# Designing a minibinder for an HTH LytTR-type domain-containing protein

The target is an HTH LytTR-type domain-containing protein from Bacillota.

Target sequence: MKVTIENIPDGSEPEIIVRCNELDESLLQMIHYIKASSKKIIGLTGLQMHVINPKDVFYFESVDNKVFIYCKEKVFESKLRLYEIETEYVNLGFFRASKSTILNISKIESVSPIFYGRFEALLQNGEKVYISRQYVPILKRELGL

Starting binder: QSEKEKRRERIQRVFRKIYRKLAELAELIKAGDLKGAIEILEEILKIIAPLIDELESNDDEDDEEELRIYRYANRMLNKLEKVLKRLEALAAQ

Predicted structure:
């Protein structure tokens, strides 16, 4: 497979061009991955809509029948329920940590076992998120532990 | 609905038991009985943790009341776990 990298003029949008005689399964998987990684998350502050890069999200939390999106220094509201976030943002590195929390695996700095088979994840911003007992085996698998 | 009411009554009974034990904990701490306080606190944690598992099993994300109870129970568990570690450290001195 040939890979070509070209410089483009300032202000131009980057592009990826797939040239092939046939779209086989390996190319289709690669295209799907590229499209999924460009997906944006919509967050709300009052009447204002914000476009959020998935890589900037630390975690989602359900509080009082609302879902919040926690970024490094800002918090937004999502219109999606946690189960909808799991399906809408599939393959973006989000992990269901508990009944009330979905976290970004790429933001985990460390994990530690705590009381009653639960784990505690220290995030790169210094916050701590708890992983409930039933999700610990899945977290270990995602982290290769 | 009858199953939902039985579940709610069971949860309420668990919390009443926890609150009675928290009152005992407070008296033991006031009396300086660190060993007794540790024992009661460990009992409370063993009651709260299975309750959290039960609340976790409710997959209705629109059940606002159970979500509030779930978050409250988790905050209590986390606070009491820290208190236990502090009491254990004091008792070891």
């Amino acid at each position: 497979m040939k890979v070509t990298i070209e410089n483009i003029p300032d202000g131009s949008e980057p592009e990826i061009i797939v040239r092939c005689n046939e779209l086989d399964e390996s190319l289709l998987q690669m295209i799907h991955y590229i499209k999924a990684s460009s997906k944006k998350i919509i967050g709300l502050t009052g009447l204002q809509m914000h476009v959020i890069n998935p890589k900037d999200v630390f975690y989602f939390e359900s509080v009082d029948n609302k879902v919040f999106i926690y970024c490094k220094e800002k918090v937004f509201e999502s219109k999606l329920r946690l189960y909808e976030i799991e399906t809408e943002y599939v393959n973006l590195g989000f992990f269901r940590a508990s009944k009330s929390t979905i976290l970004n695996i790429s933001k985990i700095e460390s994990v530690s076992p705590i009381f009653y088979g639960r784990f505690e994840a220290l995030l790169q911003n210094g916050e701590k998120v708890y992983i409930s007992r039933q999700y610990v085996p899945i977290l270990k698998r995602e982290l290769g532990l | 609905q009858s199953e939902k009411e039985k579940r709610r009554e069971r949860i309420q009974r668990v919390f009443r038991k926890i609150y009675r034990k928290l009152a005992e904990l407070a008296e033991l701490i006031k009396a300086g009985d660190l060993k007794g306080a540790i024992e009661i606190l460990e009992e409370i944690l063993k009651i709260i943790a299975p309750l959290i598992d039960e609340l976790e099993s409710n997959d209705d994300e629109d059940d606002e009341e159970e979500l509030r109870i779930y978050r409250y129970a988790n905050r209590m568990l986390n606070k009491l776990e820290k208190v236990l570690k502090r009491l254990e450290a004091l008792a070891a001195q």

All structures and outcomes here are computed predictions, plausible but unverified by measurement.

## Helix 3 and its neighbours

With p.Leu67Met and p.Tyr70Phe installed, the first candidate is predicted to prove a better binder than the start. In helix 3, Met67 keeps leucine's contact with target Lys99 and trades target Ser62 for Ser100. Phe70 retains tyrosine's contacts with target Lys99 and Ser100 and adds Ser98. Nonpolar side chains may fit this patch more snugly, though neither mutation is tested separately. This candidate becomes the incumbent, the design to beat.

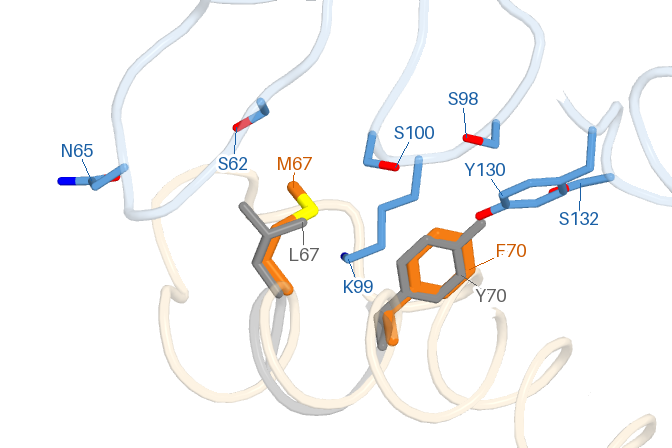
Mutations p.Tyr70Phe and p.Leu67Met near target Ser62, Ser98, Lys99 and Ser100, with old side chains gray, new ones orange and target residues blue. The close-ups each come from a single predicted structure, whose polar contacts are dashed; only those that persist from model to model count as bonds in the text.

Taken together, p.Ile11Ser, p.Leu77Phe and p.Glu81Asp are expected to bind the target less tightly than the incumbent. Binder position 11, in helix 1, has no lasting target contact either way. Phe77 adds target Ile114 and Tyr116 to leucine's partners, Phe115 and Arg118. However, the shorter Asp81 loses the salt bridge to target Arg118, and binder Asn78 loses its hydrogen bond there. Those losses may outweigh the extra packing.

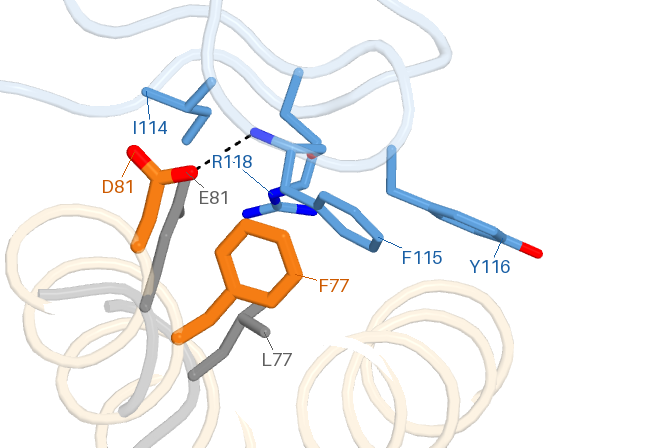
Mutations p.Leu77Phe and p.Glu81Asp with target Ile114, Phe115, Tyr116 and Arg118.

Combining p.Pro50Gln, p.Asn74Asp and p.Leu77Phe brings a predicted affinity gain. In helix 2, Gln50 hydrogen-bonds to target Tyr116, where proline only packed. In helix 3, Asp74 turns a glancing contact with target Arg118 into a salt bridge, perhaps replacing the one binder Glu81 loses. Phe77 keeps leucine's partners and, having appeared in the previous candidate too, cannot simply be credited. All three mutations enter the incumbent.

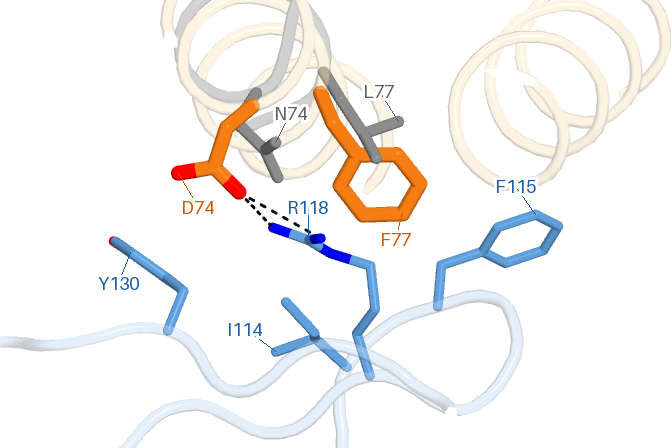
Mutations p.Leu77Phe and p.Asn74Asp with target Ile114, Phe115, Arg118 and Tyr130.

For p.Asp53Arg, p.Phe70Arg and p.Glu81Ala, predicted affinity is sharply down. The candidate has no reliable bound arrangement, so only the old contacts offer clues. Asp53 paired with target Arg133, Phe70 lay against target Lys99, and Glu81 touched target Ile114. Both new arginines would face positive charges, making repulsion a plausible cause.

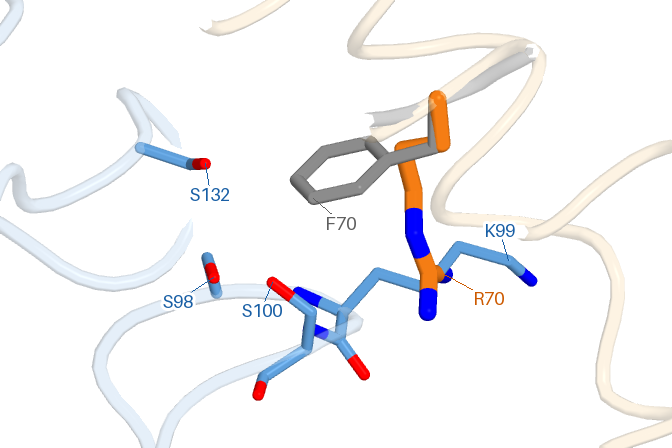
Mutation p.Phe70Arg, laid onto the earlier design's pose, with target Ser98, Lys99, Ser100 and Ser132.

## Along helix 2

With p.Leu45Trp and p.Leu55Asp installed, the binder is predicted to prove far inferior, again without a dependable pose. Leu45 rested against target Phe115, where tryptophan may be too bulky. Leu55 hydrogen-bonded to target Lys99 through its backbone, so aspartate might do harm indirectly by unsettling the helix.

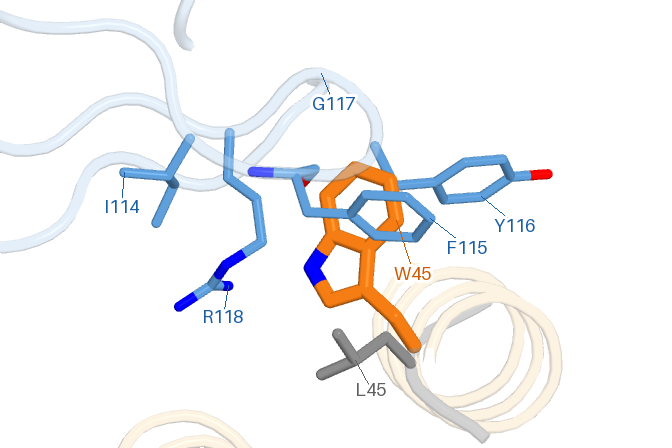
Mutation p.Leu45Trp, laid onto the earlier design's pose, with target Ile114, Phe115, Tyr116 and Arg118.

Taken alone, p.Leu55Tyr is expected to bind much less tightly than the incumbent, and it cannot be placed on the target with confidence. Tyrosine could supply the same backbone bond to target Lys99, so the contacts do not explain this. Since aspartate also accompanied a large loss, leucine may help hold the binder's shape here.

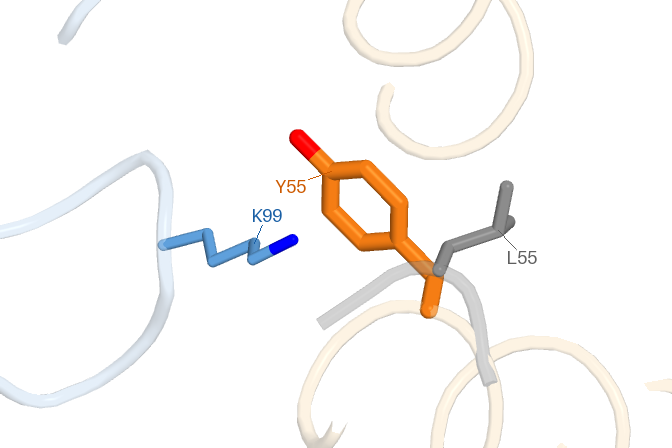
Mutation p.Leu55Tyr with target Lys99.

Variant p.Glu56Asp gives a large predicted affinity loss. Aspartate keeps the hydrogen bonds to target Ser132 and the backbone of target Lys99. But it stops packing against Lys99 and now bonds to target Gln134 through its own backbone, while binder Leu55 loses its bond to Lys99. The charge is unchanged, so glutamate's extra methylene probably provides needed reach.

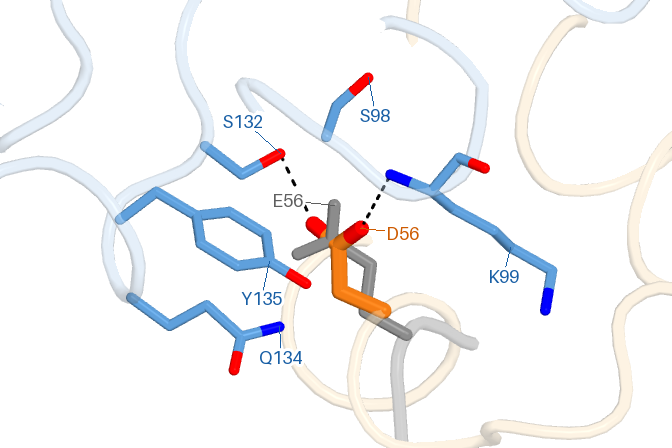
Mutation p.Glu56Asp with target Ser98, Lys99, Ser132, Gln134 and Tyr135.

For p.Ala49Gly, predicted affinity is up. Alanine packed against target Tyr116, which glycine scarcely reaches. In exchange, binder Asp53 gains both packing and a hydrogen bond with that tyrosine, and binder Gln50 switches to bonding with it through its backbone. Glycine usually destabilizes helices, but removing the methyl group may let the ring settle closer. This candidate becomes the incumbent.

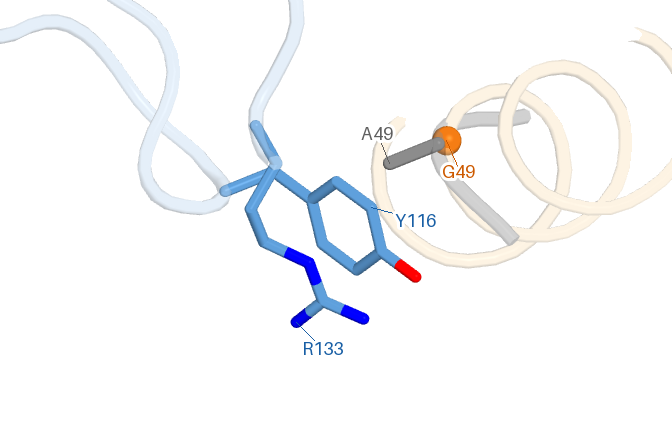
Mutation p.Ala49Gly with target Tyr116 and Arg133.

## Around target Phe115, and helix 1

With p.Glu42Lys installed, the binder is predicted to prove equivalent, so the incumbent stays. Both side chains lean on target Phe115 from helix 2. The contact probably uses their hydrocarbon stems, which would explain why reversing the charge matters little.

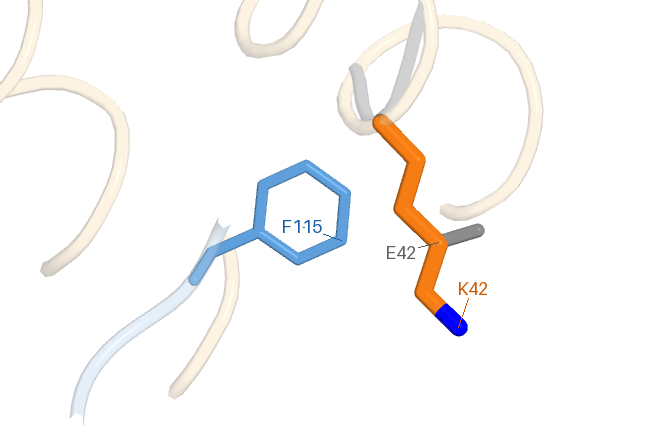
Mutation p.Glu42Lys with target Phe115.

On its own, p.Ser2Ala is expected to bind about as tightly as the incumbent. Neither residue, at the start of helix 1, makes a persistent target contact, and the mutation is not kept.

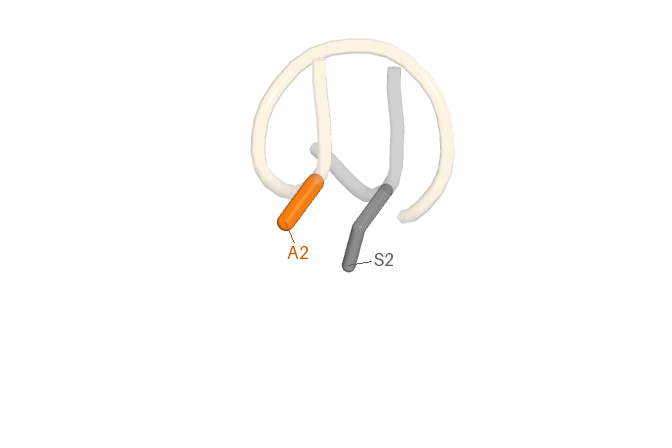
Mutation p.Ser2Ala, with no target residue close enough to draw.

Combining p.Leu45Val, p.Asp74Asn and p.Leu84Arg produces a large predicted affinity loss. Val45 and helix 3's Arg84 still touch target Phe115, but one is smaller than leucine and the other brings charge to a nonpolar contact. Asn74 reduces the salt bridge with target Arg118 to a hydrogen bond. Binder Asp53 and Arg71 also shed contacts, and any of the three mutations could contribute.

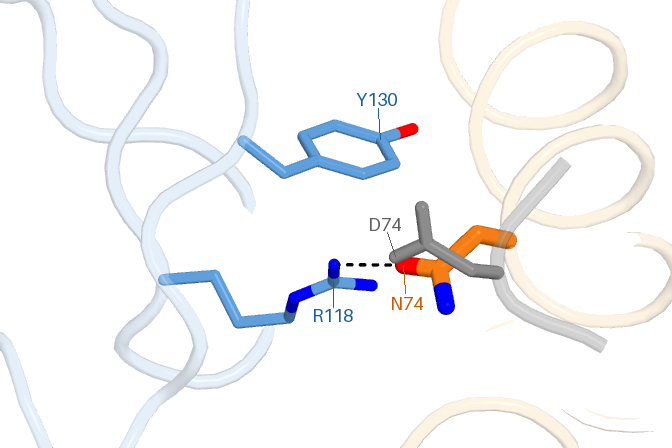
Mutation p.Asp74Asn with target Arg118 and Tyr130.

## The loop and the surface around target Lys99

For p.Glu66Val, predicted affinity is flat. At this helix 3 position, valine packs against target Lys99, which glutamate only grazed, while binder Asp53 stops packing on target Tyr116. The two effects may cancel, and the incumbent stays.

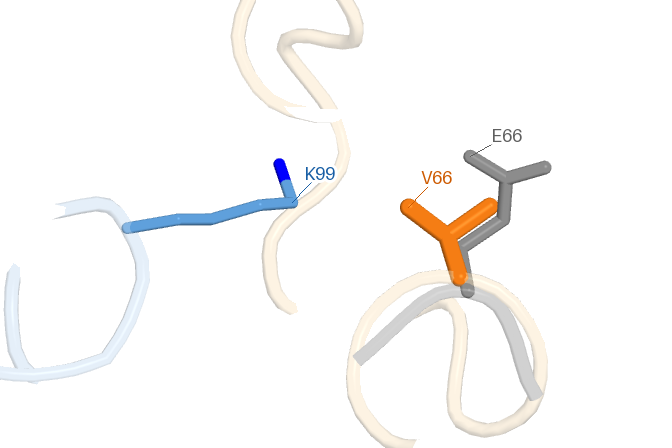
Mutation p.Glu66Val with target Lys99.

With p.Glu61Phe and p.Phe70Gln installed, the binder is predicted to prove much weaker. The binder's loop residue Glu61 formed a salt bridge with target Arg96 and hydrogen bonds to the backbone of target Leu82 and Tyr83. Phenylalanine can make none of these and rests on target Lys99 instead. Gln70 keeps target Lys99 but loses Ser98 and Ser100. Contacts with target Tyr116 and Arg118 also thin out, suggesting a wider disturbance.

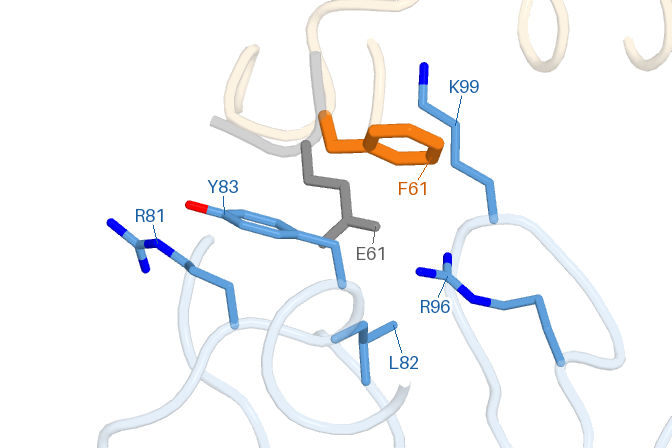
Mutation p.Glu61Phe with target Arg81, Leu82, Tyr83, Arg96 and Lys99.

Taken alone, now on the Gly49 background, p.Glu56Asp is expected to bind less tightly than the incumbent. Aspartate again gives up packing on target Lys99 and bonds to target Gln134 through its backbone, and binder Asp53 loses its packing on target Tyr116. The drop is milder than before but supports the same inference about length.

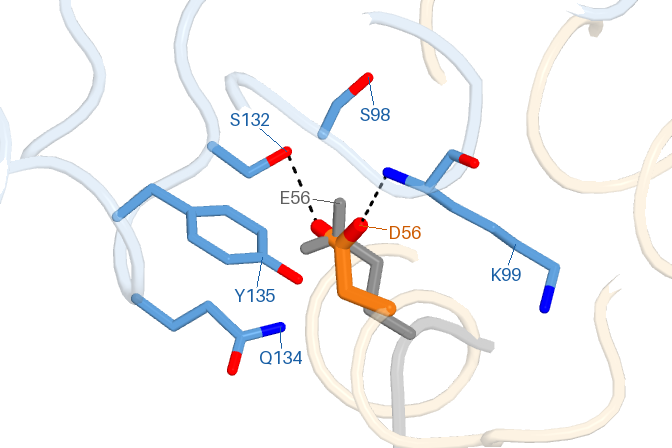
Mutation p.Glu56Asp with target Ser98, Lys99, Ser132, Gln134 and Tyr135.

## From the loop into helix 3

The combination of p.Asn58Asp, p.Asp60Tyr and p.Asn78Tyr yields a predicted affinity loss. In the loop, Asp58 lacks the backbone hydrogen bond that asparagine made to target Lys99, and position 60 only brushes that lysine with either side chain. Tyr78 gains a hydrogen bond to target Tyr130 but forfeits the one to target Arg118. The new bond apparently does not repay the losses.

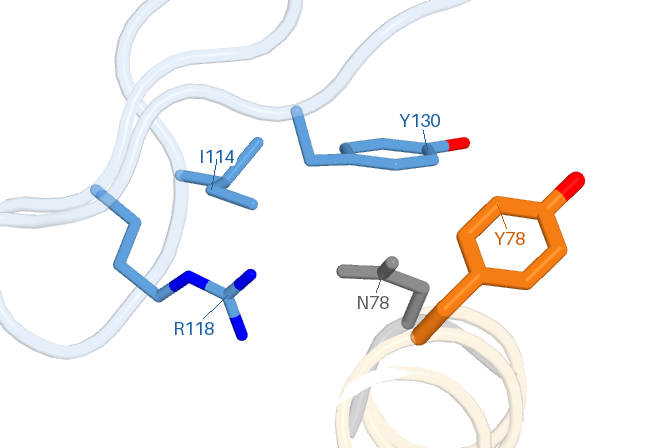
Mutation p.Asn78Tyr with target Ile114, Arg118 and Tyr130.

For p.Glu61Tyr with p.Arg71Asn, predicted affinity is level, and the incumbent stays. Tyr61 gives up glutamate's polar contacts, but escapes the like charge of target Glu86, packs on target Arg96 and Lys99, and hydrogen-bonds to target Tyr135. Asn71 loses arginine's salt bridge to the target's own Glu61, yet keeps the bond to the backbone of target Ser62 and adds one to Ser100. Fresh contacts seem able to replace both salt bridges.

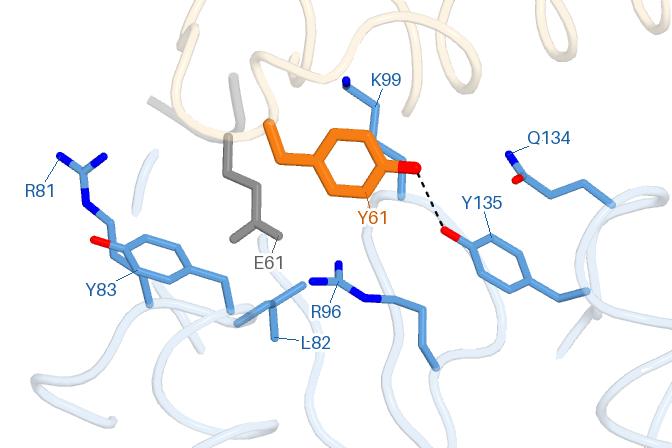
Mutation p.Glu61Tyr with target Leu82, Tyr83, Arg96, Lys99 and Tyr135.

With p.Arg71Met and p.Asn78Asp installed, the binder is predicted to prove inferior. Met71 packs against target Glu61 and Ser100 but, unlike arginine or asparagine, makes no hydrogen bond to target Ser62. Asp78 still touches target Tyr130 but loses the bond to target Arg118, despite its complementary charge. Either polar loss could be responsible.

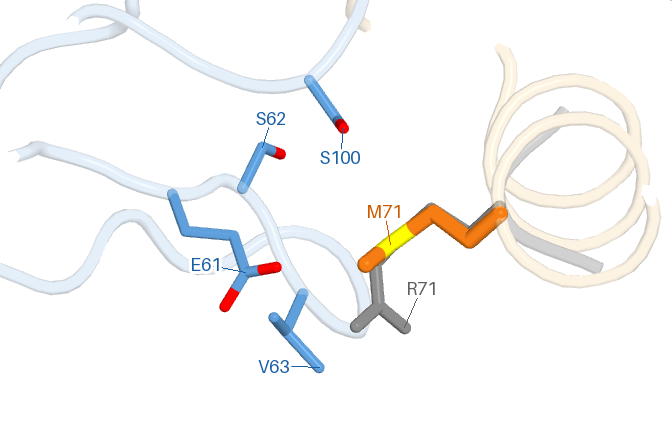
Mutation p.Arg71Met with target Glu61, Ser62, Val63 and Ser100.

## What the target wants from a binder

The best design is the eighth candidate, carrying p.Ala49Gly, p.Pro50Gln, p.Leu67Met, p.Tyr70Phe, p.Asn74Asp and p.Leu77Phe. It is predicted to bind far better than the start, with a confidently modelled interface.

Final binder: QSEKEKRRERIQRVFRKIYRKLAELAELIKAGDLKGAIEILEEILKIIGQLIDELESNDDEDDEEEMRIFRYADRMFNKLEKVLKRLEALAAQ

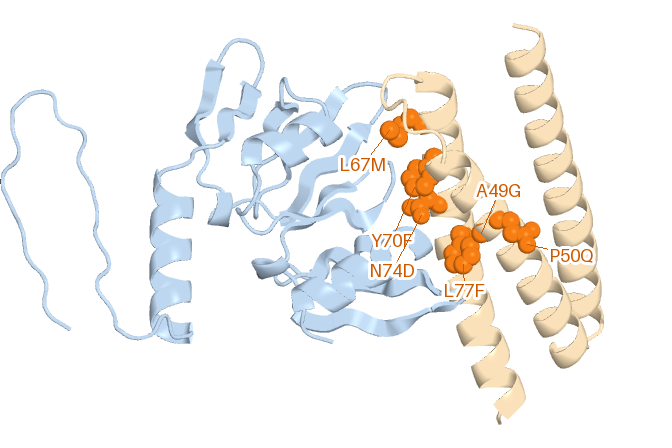
The whole final complex, with the target pale blue, the binder pale orange and side chains that differ from the start as orange spheres.

The predictions favor nonpolar packing on two patches: binder Met67 and Phe70 against target Lys99 and Ser100, and binder Leu45, Phe77 and Leu84 around target Phe115. Beside target Tyr116, they favor glycine at binder position 49, with Gln50 and Asp53 providing hydrogen bonds.

They also favor acids facing the target's basic residues: binder Asp53 at Arg133, Asp74 at Arg118, and the full length of Glu56 at Lys99. Binder Asn78 appears worth keeping, since its bond to target Arg118 is lost only in candidates predicted to be weaker. Binder positions 61 and 71 seem to need hydrogen-bonding side chains, though not necessarily charged ones, while positions 2, 42 and 66 tolerate the substitutions tried.

The clearest changes to avoid, according to single-mutation predictions, are shortening binder Glu56 and replacing binder Leu55 with tyrosine. Combined mutations also argue, less firmly, against arginine at binder positions 53, 70 and 84, and against resizing Leu45.